Scientist: The target is large ribosomal subunit protein bL17 from Staphylococcus aureus: MGYRKLGRTSDQRKAMLRDLATSLIISERIETTEARAKEVRSVVEKLITLGKKGDLASRRNAAKTLRNVEILNEDETTQTALQKLFGEIAERYTERQGGYTRILKQGPRRGDGAESVIIELV

The starting antibody Fv, with heavy (HC) and light (LC) chains each numbered sequentially, is: VH: EVQLVQSGAEVKKPGSSVKVSCKASGGSFSNNAFSWVRQAPGQGLEWMGAIAQIIGMTNYAQKFQGRVTITADESTSTAYMELSSLRSEDTAVYYCARAEYLFRFFAYWGQGTLVTVSS VL: NFMLTQPHSVSESPGKTVTISCTRSSGNIGNSYVQWYQQRPGSAPTTVIYENSNRPSGVPDRFSGSIDSSSNSASLTISGLKTEDEADYYCQSWVVPPISTVFGGGTKLTVL

Here is the predicted structure of the unmutated complex.
């Protein structure tokens, strides 16, 4: 929508999308605005496609988007967001082609009225 | 230009609560995580918790779990930190800090709010 | 979880070079970006290094950051020391989920 392009530089928008995409890969479910969810959906579905290819070039390309962030798993082991993408997430979607995310409308946000949605991995 | 302006210094008695505000101006409020970081006299920086409305998340350091509440009001672009059951060791300068979105670095810091807890 | 350990203080003469270490207690230093903050007395911290080695706009190139997997540490190096560099320096890393931050204990730099 028009608000996505007003009041932001190209570099700031790219940085925000990197963080949202990294958050979605890590948590597999985030709450945000509909406009942001639609943008991050495009980014994350491309990332999952790269994860499924699995080659070194795909890993380098995904690393241009995913932040270098360490995930603390429930069993106290660790992995990076990139390792999660190319490991368990890629493995999960071997039989699926596209449609790796869904957007669920939540109604107006509390506090300011902007549309709130959940975006999650299927 | 992004600025974070905090509420003024407070003197509190043990067992009471304090609520510090951090008003952001310039830039988008809801796109960034806000952390609260305190610094006791002569001591280092201690992270207390964060709110990231952009992903619907609030998190607290284990040391403060149960005593701290961090909230935000997007309509006034203000983040809040409330610390309850105050003790003398809670005497510190309390900073709000805005992360560049979620994970990068604390690009903007408030001026700090001195909270003194004395009997 | 892990800790970030810094020397309590370092000192050096103007014009010289100093290195401040930040050692991670467990896990790999390279698995999460390290930031460095400068805090002058009476002031809020400011960023001098982010994402291991990048300088924000306005930070002089005599400030540099690095990581070393063999010692499991990050380093802030300040060359051509100036008296204005006298400050406390903190390293920091992110851990998720949930979003949380680990600060080093801080290093007081004295410029003699």
């Amino acid at each position: 929508m028009g608000y996505r392009k007003l009041g932001r530089t190209s570099d700031q928008r790219k940085a925000m999308l990197r963080d949202l995409a990294t958050s979605l890969i890590i948590s597999e479910r985030i709450e945000t605005t509909e406009a942001r969810a639609k943008e991050v959906r495009s980014v994350v579905e491309k990332l999952i496609t790269l994860g499924k290819k699995g080659d070194l070039a795909s890993r380098r390309n995904a690393a241009k988007t995913l932040r270098n962030v360490e995930i603390l798993n429930e069993d106290e082991t660790t992995q990076t967001a990139l390792q999660k993408l190319f490991g368990e997430i890629a493995e999960r979607y071997t039989e699926r082609q596209g449609g790796y995310t869904r957007i669920l409308k939540q109604g107006p946000r509390r506090g300011d009225g902007a549309e709130s949605v959940i975006i999650e991995l299927v | 230009e992004v600025q974070l302006v905090q509420s003024g210094a407070e003197v509190k008695k043990p067992g009471s609560s304090v609520k510090v505000s951090c008003k952001a101006s310039g830039g988008s409020f809801s796109n960034n995580a806000f952390s609260w970081v305190r610094q006791a006299p002569g001591q280092g920086l201690e992270w207390m918790g964060a709110i990231a409305q952009i992903i619907g998340m609030t998190n607290y350091a284990q040391k403060f779990q149960g005593r701290v509440t961090i909230t935000a009001d997007e309509s006034t672009s203000t983040a809040y930190m409330e610390l309850s059951s105050l003790r003398s060791e809670d005497t510190a300068v309390y900073y709000c800090a805005r992360a560049e979105y979620l994970f990068r670095f604390f690009a903007y810091w408030g001026q700090g709010t001195l909270v003194t807890v004395s009997s | 979880n892990f800790m970030l350990t810094q020397p309590h203080s370092v000192s050096e003469s103007p014009g010289k070079t100093v290195t401040i270490s930040c050692t991670r207690s467990s896990g790999n230093i390279g698995n999460s970006y390290v930031q460095w903050y400068q805090q002058r007395p009476g002031s809020a911290p400011t960023t001098v290094i982010y994402e291991n080695s990048n300088r924000p706009s306005g930070v002089p190139d005599r400030f540099s950051g690095s990581i070393d997997s063999s010692s499991n540490s990050a380093s802030l190096t300040i060359s051509g020391l100036k008296t204005e560099d006298e400050a406390d320096y903190y390293c920091q890393s992110w851990v998720v989920p949930p979003i949380s931050t680990v600060f080093g204990g801080g290093t007081k730099l004295t410029v003699l």

Colleague: Every structure and binding outcome here is predicted from a model of the interface, not measured.

Scientist: What does LC W94->R + LC P98->L do in CDR-L3?

Colleague: It probably ranks worse than the start, which remains the running best. Neither original residue has a steady target contact. LC R94 grazes target E70, and LC L98 packs against target S23 and I26. However, LC E51 loses its salt bridge to target R67, and LC V96 shifts its packing.

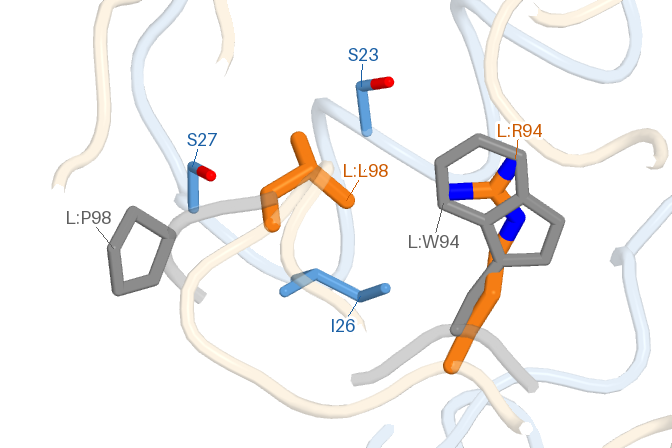
LC W94->R + LC P98->L, with old side chains gray, new ones orange, and target S23, I26 and S27 blue. Only one of the repeated predictions is pictured each time, with dashes for its possible hydrogen bonds; the text follows the consensus of the predictions, so the two can differ.

Scientist: And LC N31->W in CDR-L1?

Colleague: Predicted affinity is about the same, so the start stays. Tryptophan keeps the packing against target E70 and T80 but loses asparagine's hydrogen bonds to E70. Its larger surface may compensate.

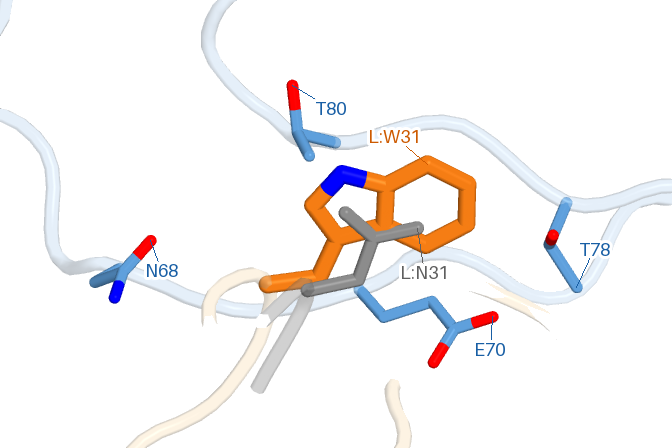
LC N31->W with target N68, E70, T78 and T80.

Scientist: How about HC I54->L + LC W94->R?

Colleague: That ranks better and becomes the running best. In CDR-H2, leucine, like isoleucine, lies against target M16, L20 and R36, with a backbone hydrogen bond to T32. LC R94 only brushes target E70. Elsewhere, HC F103 gains target I26 and LC S32 hydrogen-bonds to target E70, while HC Y101 loses contacts. Neither mutation can be credited alone.

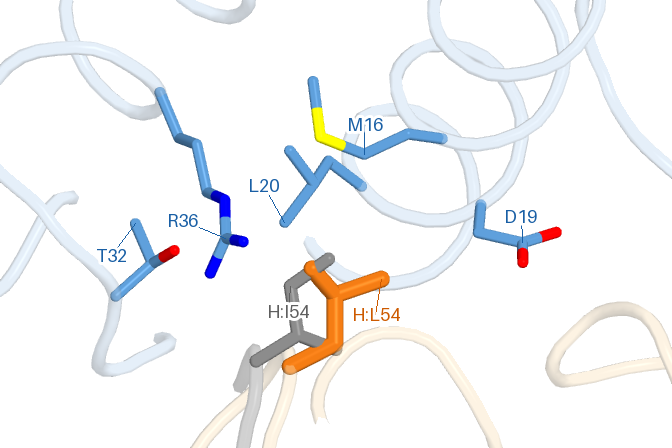
HC I54->L with target M16, L20, T32 and R36.

Scientist: What happens with LC Y33->L in CDR-L1?

Colleague: Predicted affinity is higher, so it is carried forward. Both side chains rest against target N68, but LC V95 now packs against target E70, and LC P97 against target S27. The smaller leucine may let the neighboring loop settle closer.

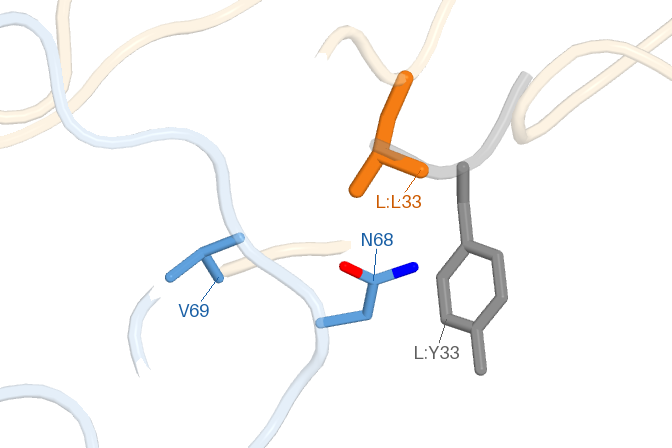
LC Y33->L with target N68 and V69.

Scientist: And HC N31->D in CDR-H1?

Colleague: It ranks level with the running best and is not kept. Aspartate retains the contact with target M16 and forms salt bridges to target R8 and R36. The cost of stripping water from those charges may cancel the gain.

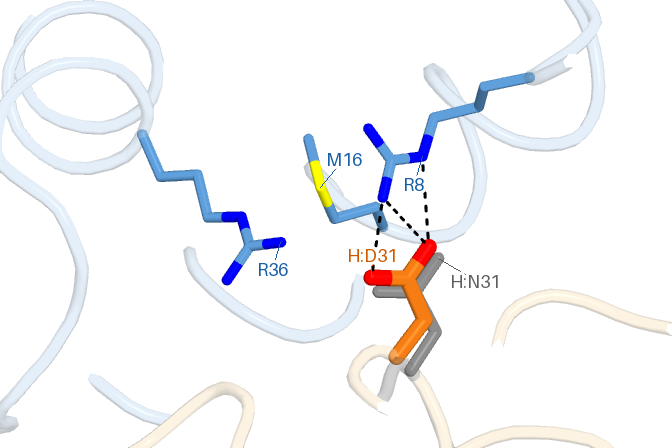
HC N31->D with target R8, M16 and R36.

Scientist: What of HC S28->E + LC V96->Y?

Colleague: The pair is computed to be neutral, so neither stays. HC E28, in CDR-H1, hardly reaches target Q12. In CDR-L3, tyrosine keeps valine's packing against target I26 and V69 but loses I71. Its hydrogen bonds to target E70 and L72 persist, plausibly because they join backbone to backbone.

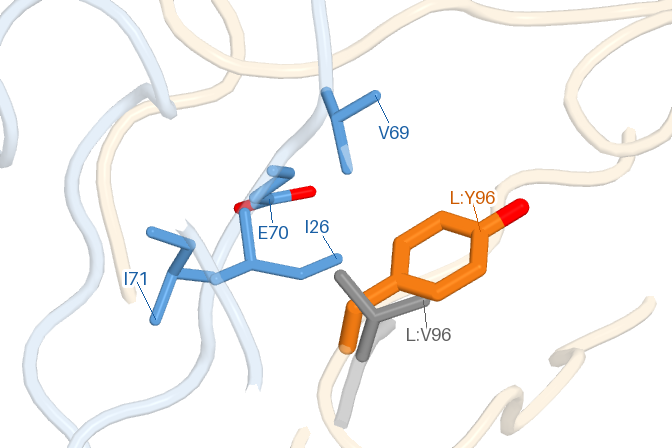
LC V96->Y with target I26, V69, E70 and I71.

Scientist: How does HC I55->L + LC L33->Y fare?

Colleague: It ranks far worse and is dropped. In the running best, HC I55 in CDR-H2 packs against target S23 and I30 and pairs backbones with E31, while LC L33 meets target N68. The mutant cannot be placed reliably. Earlier designs accommodate LC Y33, which casts suspicion on HC L55, but that mutation is not isolated.

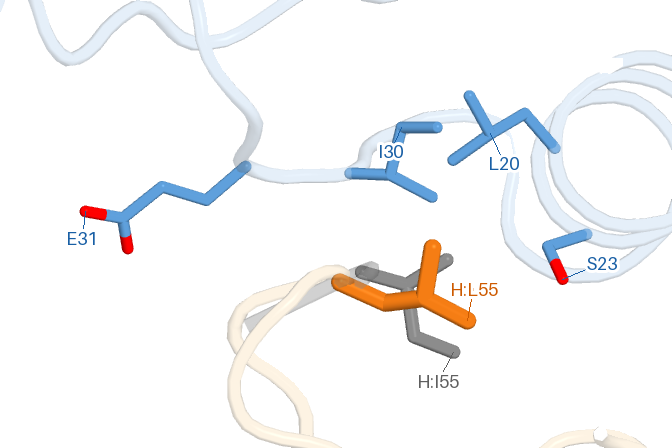
HC I55->L with target L20, S23, I30 and E31.

Scientist: And LC P98->L by itself?

Colleague: Predicted affinity is far lower, so proline stays. It has no steady target contact, yet without it the model finds no trustworthy binding arrangement. Its ring may hold CDR-L3 in shape, although the earlier design containing this leucine does dock and is only probably worse.

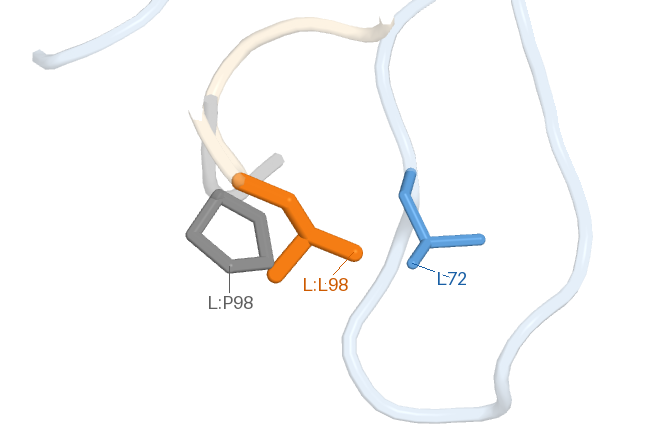
LC P98->L with target L72, the old binder overlaid on the new pose.

Scientist: What about HC F103->M + LC P97->H?

Colleague: Together they are expected to reduce affinity, and both are discarded. HC F103, in CDR-H3, spans target D19, T22, S23, I26, R67 and V69, whereas methionine misses D19 and I26. LC H97 keeps target S27 and adds I26. A flexible chain may fill that broad site less well than a ring, though either mutation could be responsible.

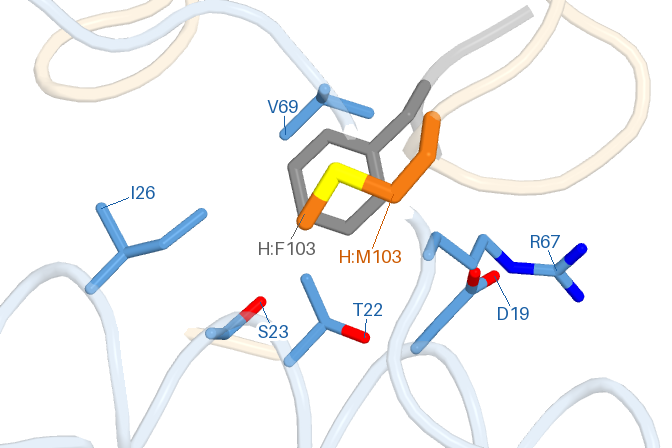
HC F103->M with target D19, T22, S23, I26, R67 and V69.

Scientist: And HC L54->M?

Colleague: This design ranks worse, so leucine remains. Methionine keeps leucine's contacts and adds target D19. Elsewhere, contacts with target Y3 appear, but HC N31 leaves target M16 and CDR-L1 loses hydrogen bonds to target E70 and T78. The longer side chain may shift the whole fit.

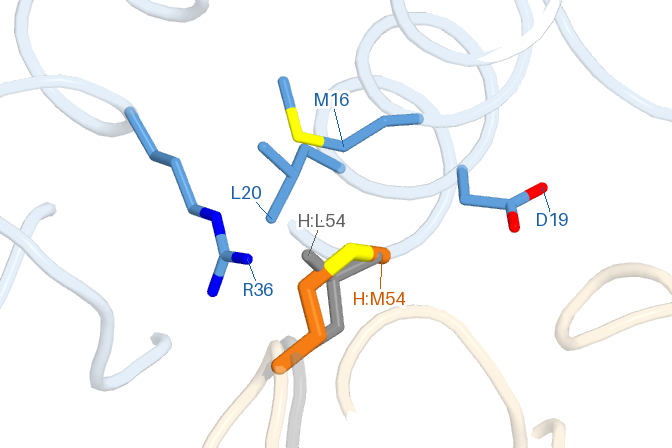
HC L54->M with target M16, D19, L20 and R36.

Scientist: What does HC Y101->G do in CDR-H3?

Colleague: It is computed to be favorable and joins the running best. Tyrosine packs only against target A15, and glycine scarcely touches target D19, so the contacts do not explain the gain. Removing a bulky, little-used ring may let the loop relax.

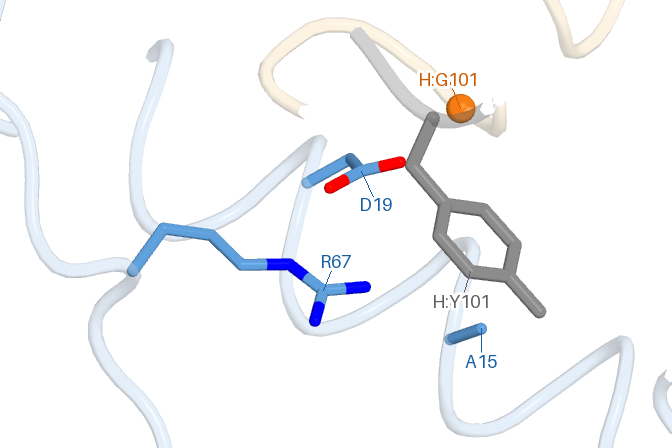
HC Y101->G with target A15, D19 and R67.

Scientist: And next door, HC E100->L?

Colleague: Predicted affinity is probably lower, so glutamate stays. Both residues pack against target Y3, but leucine's nonpolar side chain cannot replace glutamate's hydrogen bond to it. New contacts between HC Y108 and target R4 apparently do not compensate.

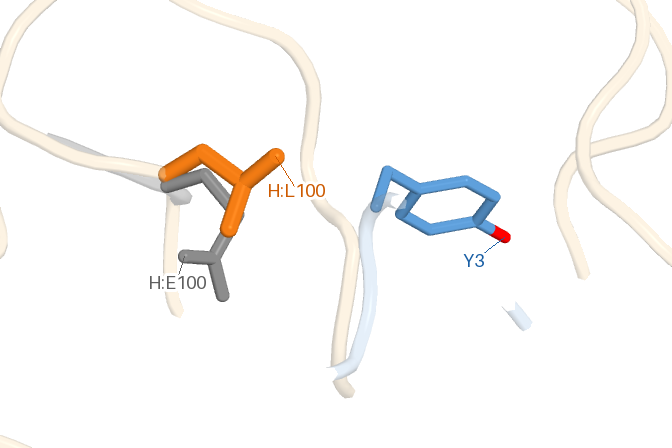
HC E100->L with target Y3.

Scientist: How about HC E100->Y + LC Y50->L?

Colleague: That is expected to reduce affinity greatly, leaving the running best unchanged. HC E100 and the framework residue LC Y50 both hold target Y3. The mutant docks differently, with HC Y100 against target E70 and L72, and LC L50 just grazing the latter. Disturbing both partners of target Y3 may remove an anchor.

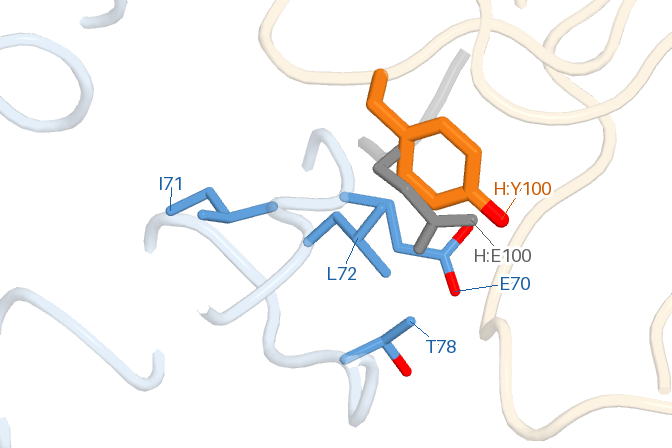
HC E100->Y with target E70, I71, L72 and T78, the old binder overlaid on the new pose.

Scientist: What comes of LC S32->N in CDR-L1?

Colleague: It ranks about the same and is not adopted. Serine now only skims target E70, while asparagine packs against it and forms a hydrogen bond. That bond may simply replace one to water.

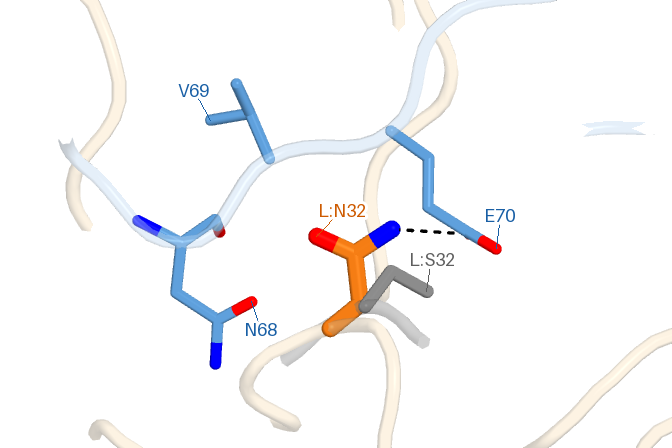
LC S32->N with target N68, V69 and E70.

Scientist: And HC L54->I + LC L33->Y?

Colleague: Restoring these starting residues probably ranks worse, so both leucines stay. HC I54 still meets target M16, L20, T32 and R36, and LC Y33 still meets target N68. With the same partners, the difference may lie in shape.

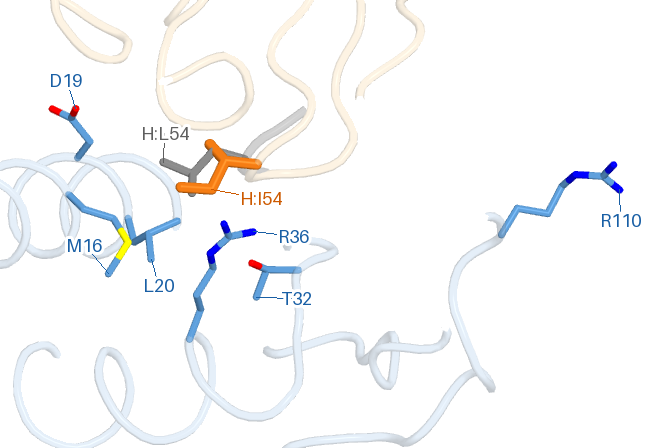
HC L54->I with target M16, L20, T32 and R36.

Scientist: What about LC S32->Y?

Colleague: Predicted affinity is essentially unchanged, and serine stays. Tyrosine lies across target E70, L72 and T78, with a backbone hydrogen bond to E70. But LC R24 loses its salt bridge to target E70, perhaps offsetting the added packing.

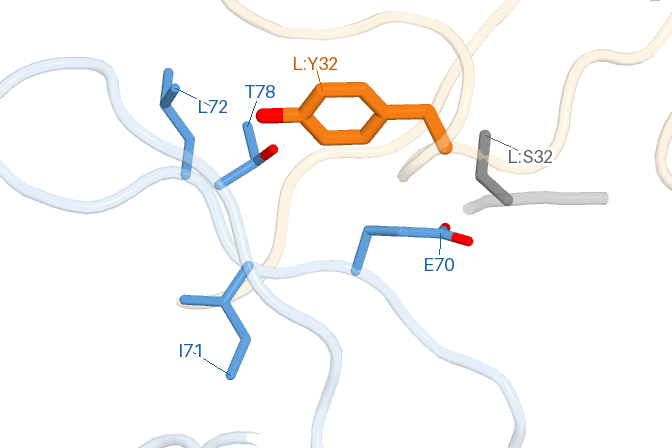
LC S32->Y with target E70, I71, L72 and T78.

Scientist: And LC P97->R in CDR-L3?

Colleague: It is computed to be neutral and is not kept. Proline lightly touches target I26, S27 and I71. Arginine packs against I71 and hydrogen-bonds to the backbone at target I26 and L72, but repulsion from nearby target K84 may cancel the benefit.

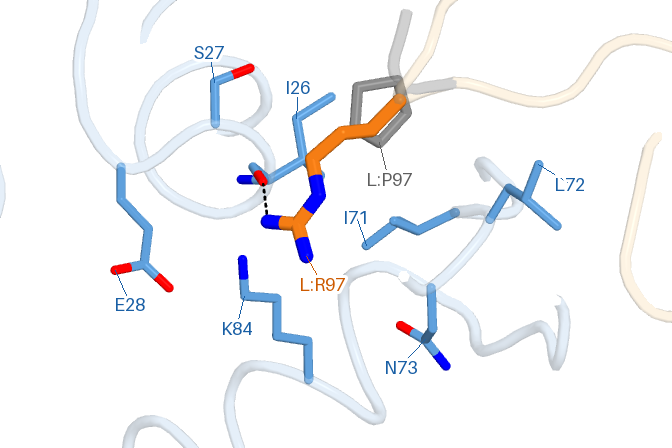
LC P97->R with target I26, I71, L72 and K84.

Scientist: Which design ranks best overall?

Colleague: The one carrying HC I54->L + HC Y101->G + LC Y33->L + LC W94->R. It ranks far better than the start, with a confidently predicted interface: VH: EVQLVQSGAEVKKPGSSVKVSCKASGGSFSNNAFSWVRQAPGQGLEWMGAIAQLIGMTNYAQKFQGRVTITADESTSTAYMELSSLRSEDTAVYYCARAEGLFRFFAYWGQGTLVTVSS VL: NFMLTQPHSVSESPGKTVTISCTRSSGNIGNSLVQWYQQRPGSAPTTVIYENSNRPSGVPDRFSGSIDSSSNSASLTISGLKTEDEADYYCQSRVVPPISTVFGGGTKLTVL

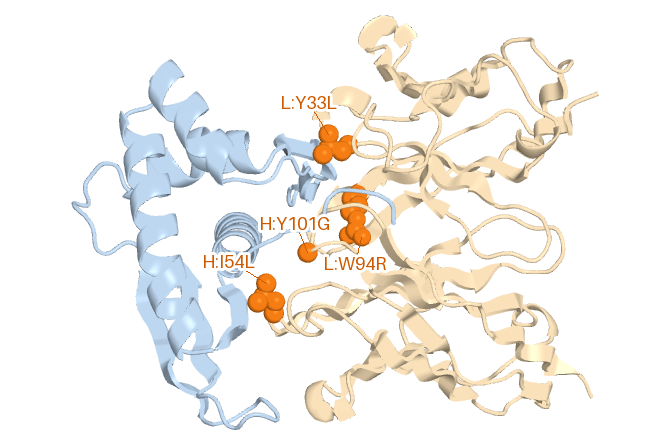
The whole final complex, with the target pale blue, the binder pale orange, and side chains that differ from the start as orange spheres.

Scientist: So what does this target want from a binder?

Colleague: The predictions favor well-fitted hydrophobic side chains against its helical surface: leucine at HC 54 for target M16 and L20, and probably isoleucine at HC 55 and phenylalanine at HC 103 around target S23. CDR-H2 also pairs its backbone with target E31, and HC L102 holds target D19. Target Y3 appears to suit a hydrogen-bonding glutamate at HC 100, with the aromatic HC F105 and LC Y50 alongside.

On the light chain, they favor leucine over tyrosine at LC 33, against target N68. Target E70 takes a salt bridge from LC R24 and a backbone hydrogen bond from LC 96, where valine and tyrosine both serve.

The predictions also favor glycine over tyrosine at HC 101 and proline over leucine at LC 98, possibly for loop shape. They argue against methionine at HC 54 and against replacing HC E100 and LC Y50 together. Extra salt bridges, hydrogen bonds or bulk at HC 31, LC 31, LC 32 or LC 97 bring no predicted gain in affinity.